Interviewer: The target is the circadian clock protein KaiB from Myxococcia, possibly just one domain of it: MANRYELELFVVGHSAKAERAESNLRRLCEARLAGRYDLRVTDVLEDAEAAEEANIIATPTLLRRAPLPVRMVVGDLSHRGALLRGLGLEDSDSDGDGDGDSDEVCSDE

The starting antibody Fv, numbered sequentially along its heavy (HC) and light (LC) chains, is: VH: QVQLVESGGGVAQPGRSLRLSCAASGFNIFYYLMHWVRQAPGKGLEWVAGILSLIDETYYTDSVKGRFTISRDNSRSTLYLDINSLRAEDTAVYYCARIVYSRDGIKEALWGLGTLVTVSS VL: DIQVTQSPSSLSAFVGDRVTITCRASQGIGKNLNWYQQKPGRAPKLLISSASTLQRGVPSRFTASGSGTHFTLTISSLQPEDFATYYCQQLDYSLRAAFGGGTKVDIK

Modelled complex:
């Protein structure tokens, strides 16, 4: 049994950055969370209330709604190690993320 | 209770500047696409400028580039249009509008009542 | 740089007439074409979005169709309250907008 991930990706329109973020996220989720995640992509142009309720201040932004605690990762999600840490998954050195391993926080409250 | 109210219009001489305001109530303008649209007396609608949700990306019609600046103050929930180097052809009623999309295009378009700018010597 | 051209610029018709207004785009815009109604002294009102989708509260006598470069708005039986100017508008995810020149509908 593994935790079910509830993920929401906030974007504005159909920019290249938005498309890259979605692609990067889906690729990671299929590699690490196959069958264990739900992803909703929310376009702020279509649902401003959802973005406001989530206190989104930049896009793209990934919000992990489950498992708790809530976590947030900002950007086009191109750095696999940062994305894994943001999602609370075990880090893999194979993606070349050389940031200090003491960087524990990708979300705020 | 969602509402847009424009103000700041009036009479100005050519070459002068004017700031138009659009006060939003019932929603936070930071999260919405906002437009300015103008209408010269007896003429059609002309889109002037837009500012994108969350991102301060701005867009202008060619005839106003370099003279007009759209901006917003999220703490006051107010949209601005700064009109510089006024010309006679800038005489118009100026409307602000909030645009909400669906996958099928515009879902909602909320308009203010407009504010009149008259440029005369 | 998309331009939309509207015809006719004005028309006069009797109550009960069928009227059709045409909008042409300078390049293909899919269904990214909206229709507005504006009564004198009032802000524009969105009638139709996405070429054919009727907005809430708009009477069923209003219909619209088209895609690509050719679009129409039809009022099947003109009513006194339909006396207004009608505008087409191109607006898509490029987030720039263009309005047609308008069609003033007068009742004879």
């Amino acid at each position: 049994m593994a935790n079910r991930y509830e993920l929401e990706l906030f974007v504005v329109g159909h920019s290249a950055k938005a498309e890259r973020a979605e692609s990067n996220l889906r690729r990671l989720c299929e590699a690490r969370l196959a069958g264990r995640y739900d992803l909703r992509v929310t376009d702020v142009l279509e649902d401003a209330e959802a973005a406001e309720e989530a206190n989104i201040i930049a896009t793209p932004t990934l919000l992990r709604r489950a498992p708790l605690p809530v976590r947030m990762v900002v950007g086009d999600l191109s750095h696999r190690g940062a994305l894994l840490r943001g999602l609370g998954l075990e880090d893999s050195d194979s993606d070349g993320d050389g940031d200090g391993d003491s960087d524990e926080v990708c979300s705020d409250e | 209770q969602v509402q847009l109210v424009e103000s700041g219009g009036g009479v100005a001489q050519p070459g002068r500047s004017l700031r138009l305001s659009c006060a939003a109530s019932g929603f936070n303008i930071f999260y919405y696409l906002m437009h300015w649209v103008r209408q010269a007396p007896g003429k059609g609608l002309e889109w002037v400028a837009g500012i994108l949700s969350l991102i301060d990306e701005t867009y202008y019609t060619d005839s106003v580039k370099g003279r007009f600046t759209i901006s917003r103050d999220n703490s006051r929930s107010t949209l601005y249009l700064d009109i510089n180097s006024l010309r006679a052809e800038d005489t118009a009623v100026y409307y602000c509008a909030r645009i909400v999309y669906s996958r099928d295009g515009i879902k909602e378009a909320l308009w203010g009542l407009g504010t009149l700018v008259t440029v005369s010597s | 740089d998309i331009q939309v051209t509207q015809s006719p610029s004005s028309l006069s018709a009797f109550v009960g007439d069928r009227v059709t207004i045409t909008c042409r785009a300078s390049q293909g815009i899919g269904k990214n074409l909206n229709w507005y109604q504006q009564k004198p002294g009032r802000a524009p009102k969105l009638l139709i979005s996405s070429a054919s989708t009727l907005q809430r509260g708009v009477p069923s006598r209003f219909t619209a169709s088209g895609s690509g470069t050719h679009f129409t708005l039809t009022i099947s039986s003109l009513q006194p309250e339909d006396f207004a100017t009608y505008y087409c508008q191109q607006l898509d995810y490029s987030l720039r907008a263009a309005f047609g020149g308008g069609t003033k509908v007068d009742i004879k």

Designer: All the structures and binding effects we discuss are computed, not measured.

Interviewer: The first step makes LC N32S and LC Y93S. Asn32 has no stable contact, while Tyr93 lies against target Gly13, His14 and Leu45 and hydrogen-bonds to Glu46. What happens?

Designer: It scores below the starting design, which stays the parent. Neither serine engages the target, and HC Tyr101 stops resting on Leu45. Losing the tyrosine's contacts with little in exchange is the likely cost.

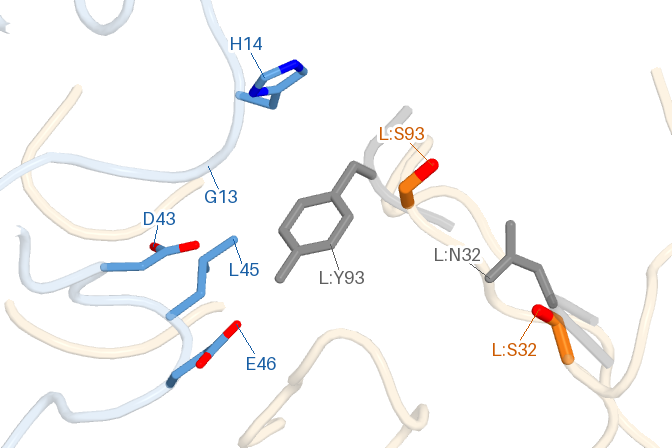
LC Y93S and N32S near target Gly13, His14, Leu45 and Glu46, with old side chains gray, new ones orange and the target blue. Here and below, any dashes link polar atoms that lie close in one sampled model; the text follows the consensus of the predictions, so the two can differ.

Interviewer: What about LC Y93R with LC L95R, replacing that tyrosine and a leucine that touches target Leu45?

Designer: This scores above the parent, and both mutations carry forward. Arg93 meets target His14 and forms salt bridges with Asp43 and Glu46, while Arg95 only grazes His14. Positive charge probably suits this acidic patch.

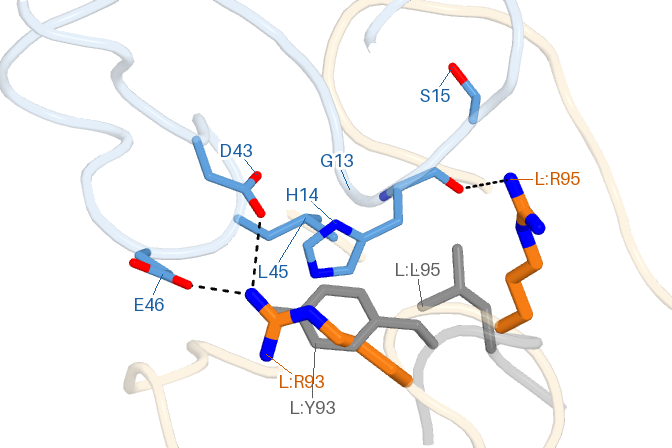
LC Y93R and L95R beside target His14, Asp43, Leu45 and Glu46.

Interviewer: Next come HC Y31F and HC R103Y. Tyr31 rests on target Ala51 and Glu52 and hydrogen-bonds to the Ile56 backbone. Arg103 brushes Glu46.

Designer: The pair scores far below the parent. The prediction cannot settle on a binding position, so there are no new contacts to read. Phenylalanine lacks tyrosine's hydrogen-bonding hydroxyl, but losing the arginine's charge could also matter.

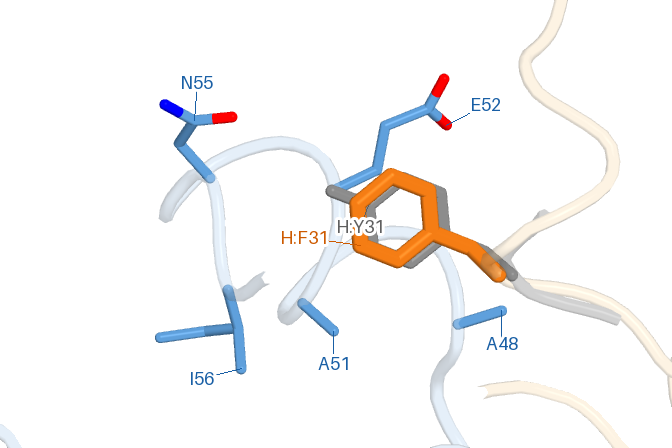
HC Y31F with target Ala51, Glu52 and Ile56.

Interviewer: And HC L54F with LC R95L? Leu54 contacts target Val12 and Val44, and Arg95 just reaches His14.

Designer: That falls below the parent. Phe54 keeps both valines and adds Ala51, Ile56, Ile57 and Thr59, while Leu95 has no lasting contact. However, HC Leu52 leaves Val12, and HC Tyr101 loses its backbone hydrogen bond to Leu45. The larger ring may gain its contacts by displacing others.

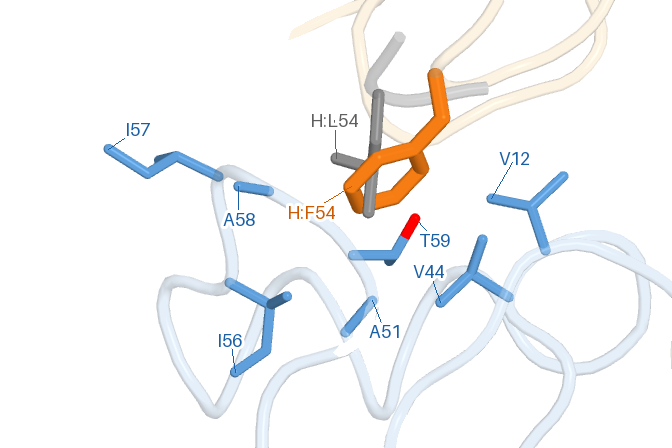
HC L54F among target Val12, Val44, Ile56, Ile57 and Thr59.

Interviewer: Suppose we make HC Y31S and HC L52Y, changing the tyrosine bonded to target Ile56 and a leucine against Val12.

Designer: The design scores far below the parent, with no reliable placement on the target. Serine is probably too short to reach the Ile56 backbone, and Tyr52 may crowd Val12. I can't separate the two.

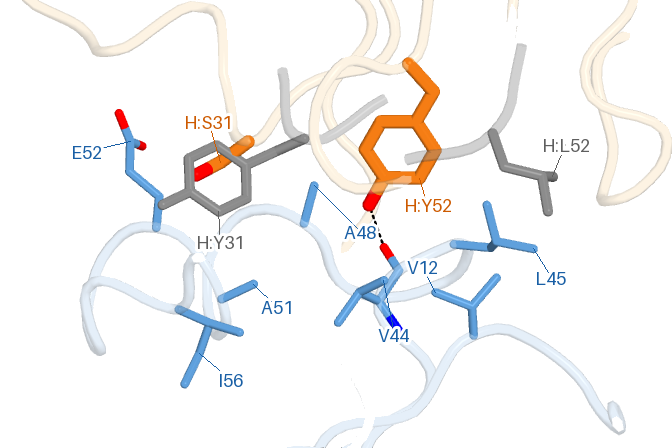
HC Y31S and L52Y with target Val12, Ala51, Glu52 and Ile56.

Interviewer: How do HC N28R and HC L52D fare? Asn28 skims target Glu52, and Leu52 sits against Val12.

Designer: They score below the parent. Arg28 forms a salt bridge and hydrogen bonds with Glu52 and also bonds to Asn55, but Asp52 only grazes Leu45. The antibody shifts, and HC Tyr101 loses Leu45. A charge beside hydrophobic Val12 plausibly costs more than the arginine gains.

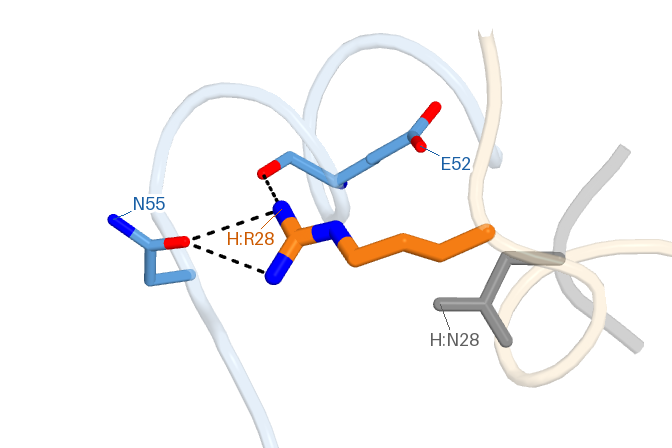
HC N28R beside target Glu52 and Asn55.

Interviewer: Now HC L33H and LC S94R. Leu33 lightly touches target Leu45, and Ser94 has no consistent partner.

Designer: The result is far below the parent, and the modelled complex is too uncertain to interpret. A polar histidine may suit Leu45 poorly, or the arginine may not fit, but no contacts tell us which.

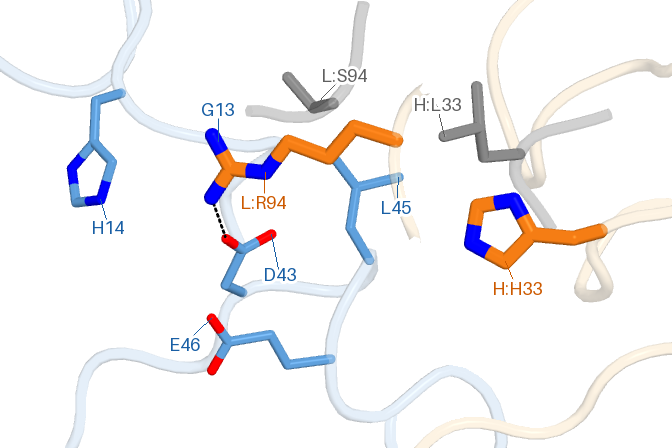
HC L33H and LC S94R near target His14, Leu45 and Glu46.

Interviewer: What if HC Y31F accompanies LC S94W? Tyr31 bonds to the target's Ile56 backbone, and Ser94 is unengaged.

Designer: That scores far below the parent. Phe31 still meets Ala51 and Glu52, but the hydrogen bond is gone, and Trp94 covers Gly13, His14 and Leu45. Added surface evidently doesn't rescue the design, and suspicion falls on the missing hydroxyl.

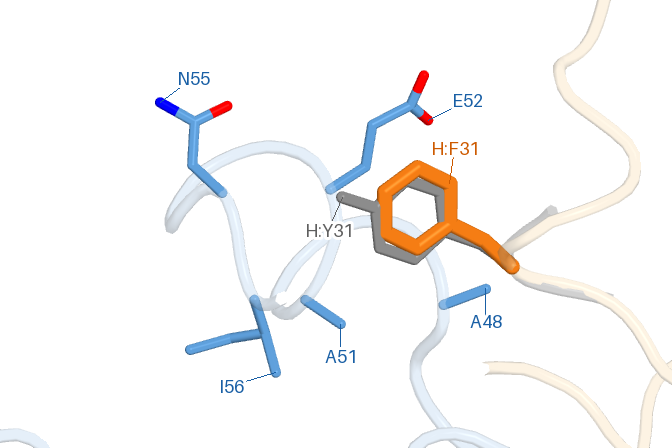
HC Y31F facing target Ala51, Glu52 and Ile56.

Interviewer: Take HC Y101K with LC R93S. Tyr101 lies against target Leu45 and bonds to it backbone to backbone. Arg93 touches His14 and pairs with Asp43 and Glu46.

Designer: This one scores above the parent and replaces it. Lys101 forms a salt bridge with Glu46, while Ser93 makes no stable contact. HC Asn28 and Tyr32 also gain hydrogen bonds to target Glu52. The lysine seems to take over the job of pairing with the acidic loop.

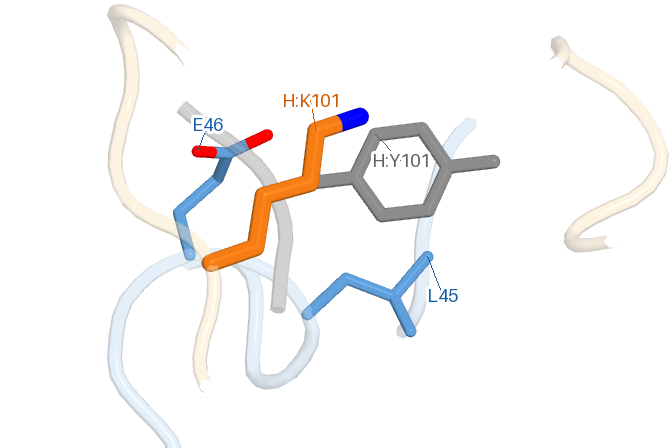
HC Y101K beside target Leu45 and Glu46.

Interviewer: Then HC S53P, HC I55E and LC S93R together. Neither serine holds the target, and Ile55 touches its Val12.

Designer: The trio scores above the parent, and all three are kept. Pro53 nestles against target Val12, Val44 and Leu45, Glu55 hydrogen-bonds to Thr59, and Arg93 finds no regular partner. HC Leu33 now meets Leu45, HC Val100 meets Glu46, and HC Lys101 makes the backbone bond to Leu45, though the Asn28 and Tyr32 bonds to Glu52 go. Proline's compact, rigid ring plausibly fits this hydrophobic cluster and steadies CDR-H2.

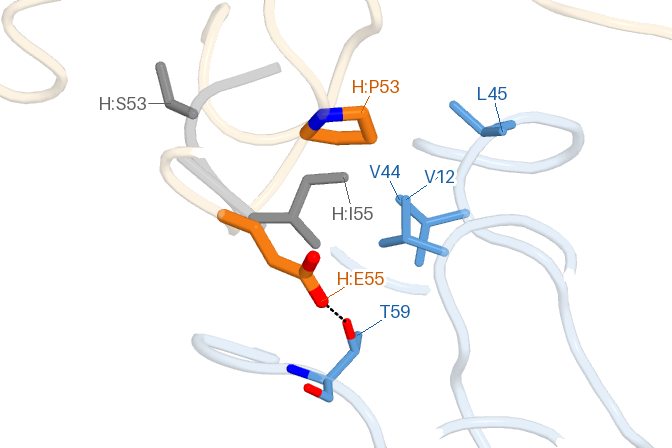
HC S53P and I55E with target Val12, Val44, Leu45 and Thr59.

Interviewer: What about HC E55I and LC R95L? Glu55 bonds to target Thr59, and Arg95 now bonds to the Val12 backbone.

Designer: It scores level with the parent, which stays. Ile55 skims Thr59, and Leu95 rests on Leu45. Either those two hydrogen bonds contribute little, or the hydrophobic contact makes up for them.

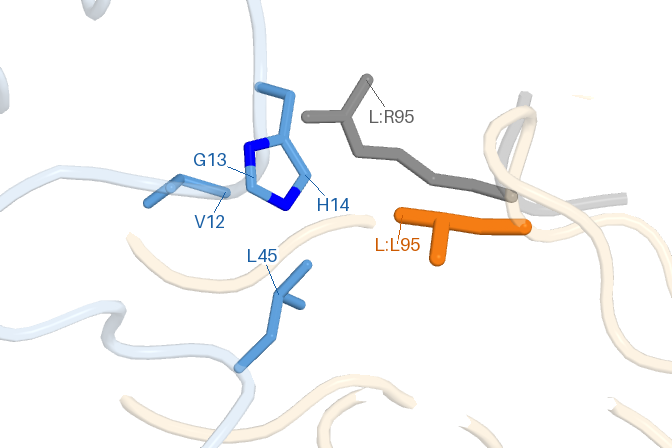
LC R95L near target Val12, His14 and Leu45.

Interviewer: Consider HC Y32L, HC K101L and LC R95E. Tyr32 contacts target Ala48, Lys101 holds Leu45 by contact and backbone bond, and Arg95 bonds to Val12.

Designer: Together they score below the parent. Leu32 and Leu101 keep touching Ala48 and Leu45, but the backbone bond disappears and Glu95 engages nothing, although LC Arg93 regains its salt bridges. Removing two positive charges and adding a negative one probably suits this acidic target poorly.

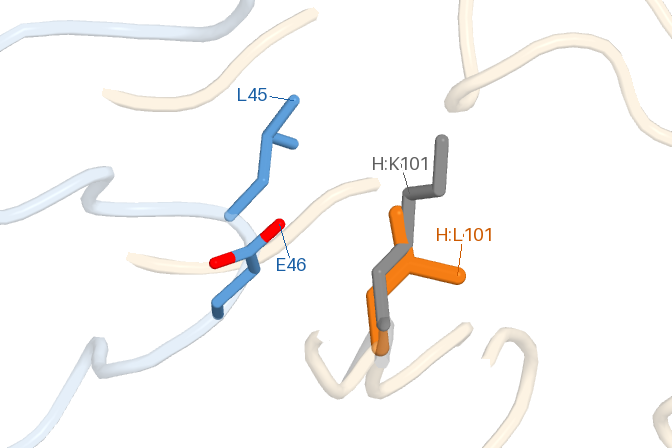
HC K101L next to target Leu45 and Glu46.

Interviewer: And HC P53A, E55I and K101M? Pro53 touches target Val12, Val44 and Leu45, Glu55 bonds to Thr59, and Lys101 holds Leu45.

Designer: Below the parent. Met101 preserves both interactions with Leu45 and Ile55 reaches Val12, but Ala53 only brushes its three neighbours, and HC Leu33 loses Leu45. Alanine may underfill the site, though the lysine's lost charge could contribute.

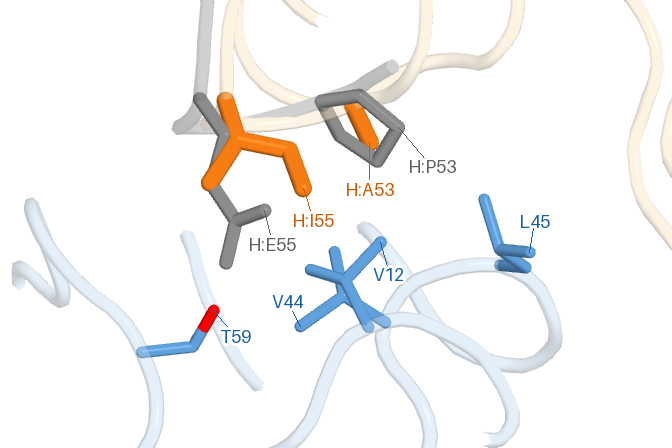
HC P53A and E55I with target Val12, Val44, Leu45 and Thr59.

Interviewer: Next is HC Y32G with HC P53L, changing the ring on target Ala48 and the proline in the hydrophobic cluster.

Designer: This lands far below the parent. Gly32 hardly reaches Ala48, Leu53 fails to engage, and the antibody shifts, losing the HC Lys101 backbone bond to Leu45. Hydrophobicity alone seems insufficient at position 53, and glycine may also loosen CDR-H1.

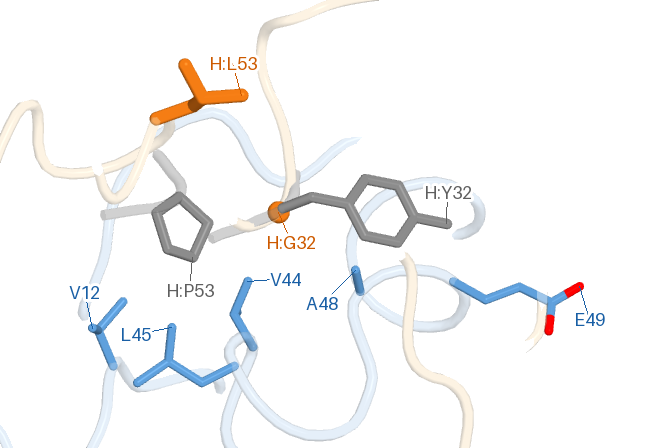
HC Y32G and P53L near target Val12, Val44, Leu45 and Ala48.

Interviewer: How does HC Y31F do with HC V100L? Tyr31 has its bond to target Ile56, and Val100 lies against Glu46.

Designer: It scores far below the parent. Phe31 keeps Ala51 and Glu52 without the hydrogen bond, and Leu100 loses Glu46, which HC Arg103 touches instead. The hydroxyl again looks important, though the leucine may share the blame.

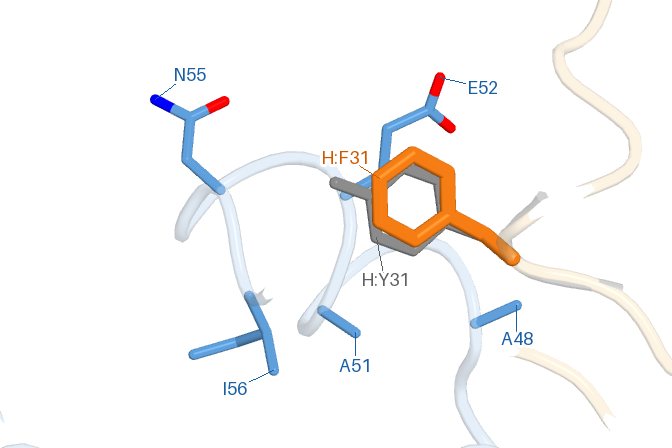
HC Y31F alongside target Ala51, Glu52 and Ile56.

Interviewer: What about HC Y31F, P53Q and K101R? The old residues hold the target's Ile56 backbone, hydrophobic cluster and Leu45, respectively.

Designer: The combination is far below the parent. Arg101 stays against Leu45 and gains a salt bridge to Asp43, but drops the backbone bond. Phe31 cannot bond to Ile56, and Gln53 makes no lasting contact. One salt bridge apparently cannot offset those losses.

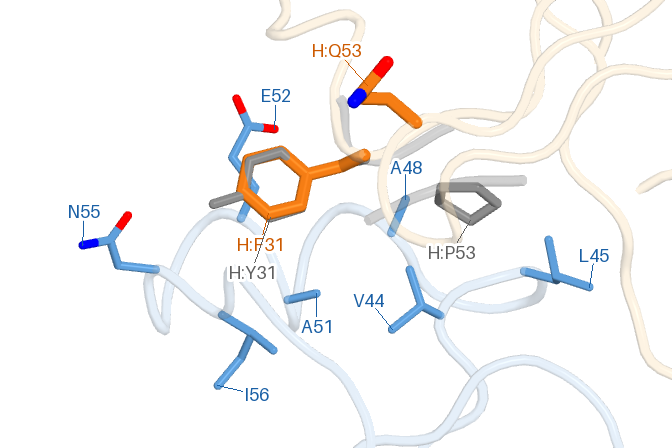
HC Y31F and P53Q with target Val44, Leu45, Glu52 and Ile56.

Interviewer: Now HC P53S and LC R93K. Pro53 contacts target Val12, Val44 and Leu45, while Arg93 has no regular partner.

Designer: That scores below the parent. Neither new residue engages, HC Leu33 loses Leu45, HC Val100 loses Glu46, and LC Arg95 loses its Val12 bond. Since position 93 keeps its charge, the missing proline is the likelier cause.

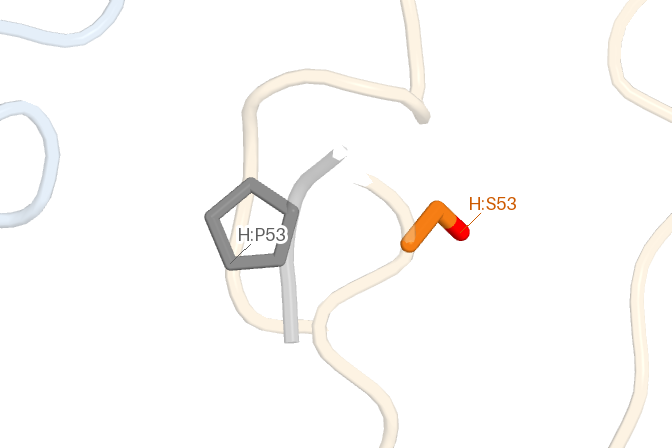
HC P53S, with the old binder overlaid on the new pose and no target residue near enough to draw.

Interviewer: And HC E55I with LC R93S and R95L? Glu55 bonds to target Thr59, Arg93 is unengaged, and Arg95 bonds to Val12.

Designer: It scores about even with the parent, which is retained. Ile55 grazes Thr59, Leu95 meets Leu45, and Ser93 stays free. Only R93S distinguishes this from the earlier level result, so Arg93 appears dispensable here.

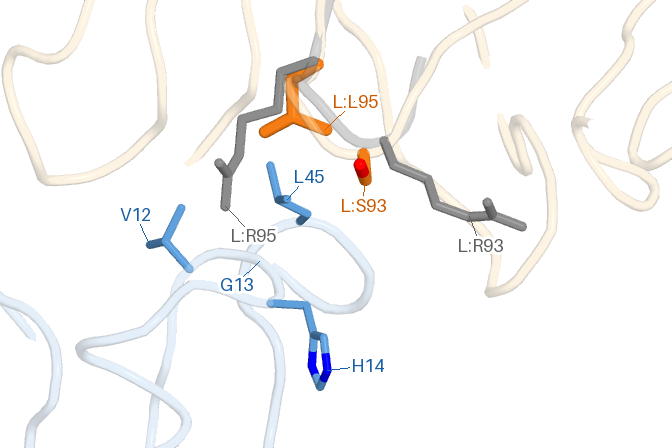
LC R93S and R95L near target Val12, Gly13, His14 and Leu45.

Interviewer: Which design is best overall?

Designer: The one carrying HC S53P, I55E and Y101K with LC Y93R and L95R. It scores far above the start, with a confidently predicted interface: VH: QVQLVESGGGVAQPGRSLRLSCAASGFNIFYYLMHWVRQAPGKGLEWVAGILPLEDETYYTDSVKGRFTISRDNSRSTLYLDINSLRAEDTAVYYCARIVKSRDGIKEALWGLGTLVTVSS VL: DIQVTQSPSSLSAFVGDRVTITCRASQGIGKNLNWYQQKPGRAPKLLISSASTLQRGVPSRFTASGSGTHFTLTISSLQPEDFATYYCQQLDRSRRAAFGGGTKVDIK

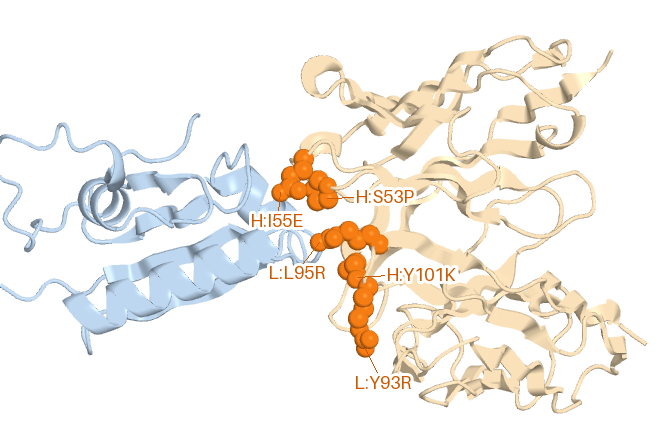
The final complex, with the target pale blue, the binder pale orange and the mutated side chains as orange spheres.

Interviewer: So what does this target want from a binder?

Designer: The predictions favor tyrosine at HC 31, bonded to the target's Ile56 backbone. Every design replacing it scores far below its parent, though each carries other mutations too. They favor compact hydrophobic side chains over target Val12, Val44 and Leu45, namely HC Leu33, Leu52, Leu54 and especially Pro53. HC Phe30 and Tyr32 cover target Ile57 and Ala48.

At the acidic loop, they favor lysine at HC 101, with its backbone bonded to target Leu45 and HC Val100 against Glu46. HC 55, LC 93 and LC 95 look more tolerant once the rest is in place.

They disfavor removing the Tyr31 hydroxyl, replacing Pro53, putting bulky rings or an acid at HC 52 or a ring at HC 54, and collecting extra contacts at the expense of the two hydrogen bonds to the Ile56 and Leu45 backbones.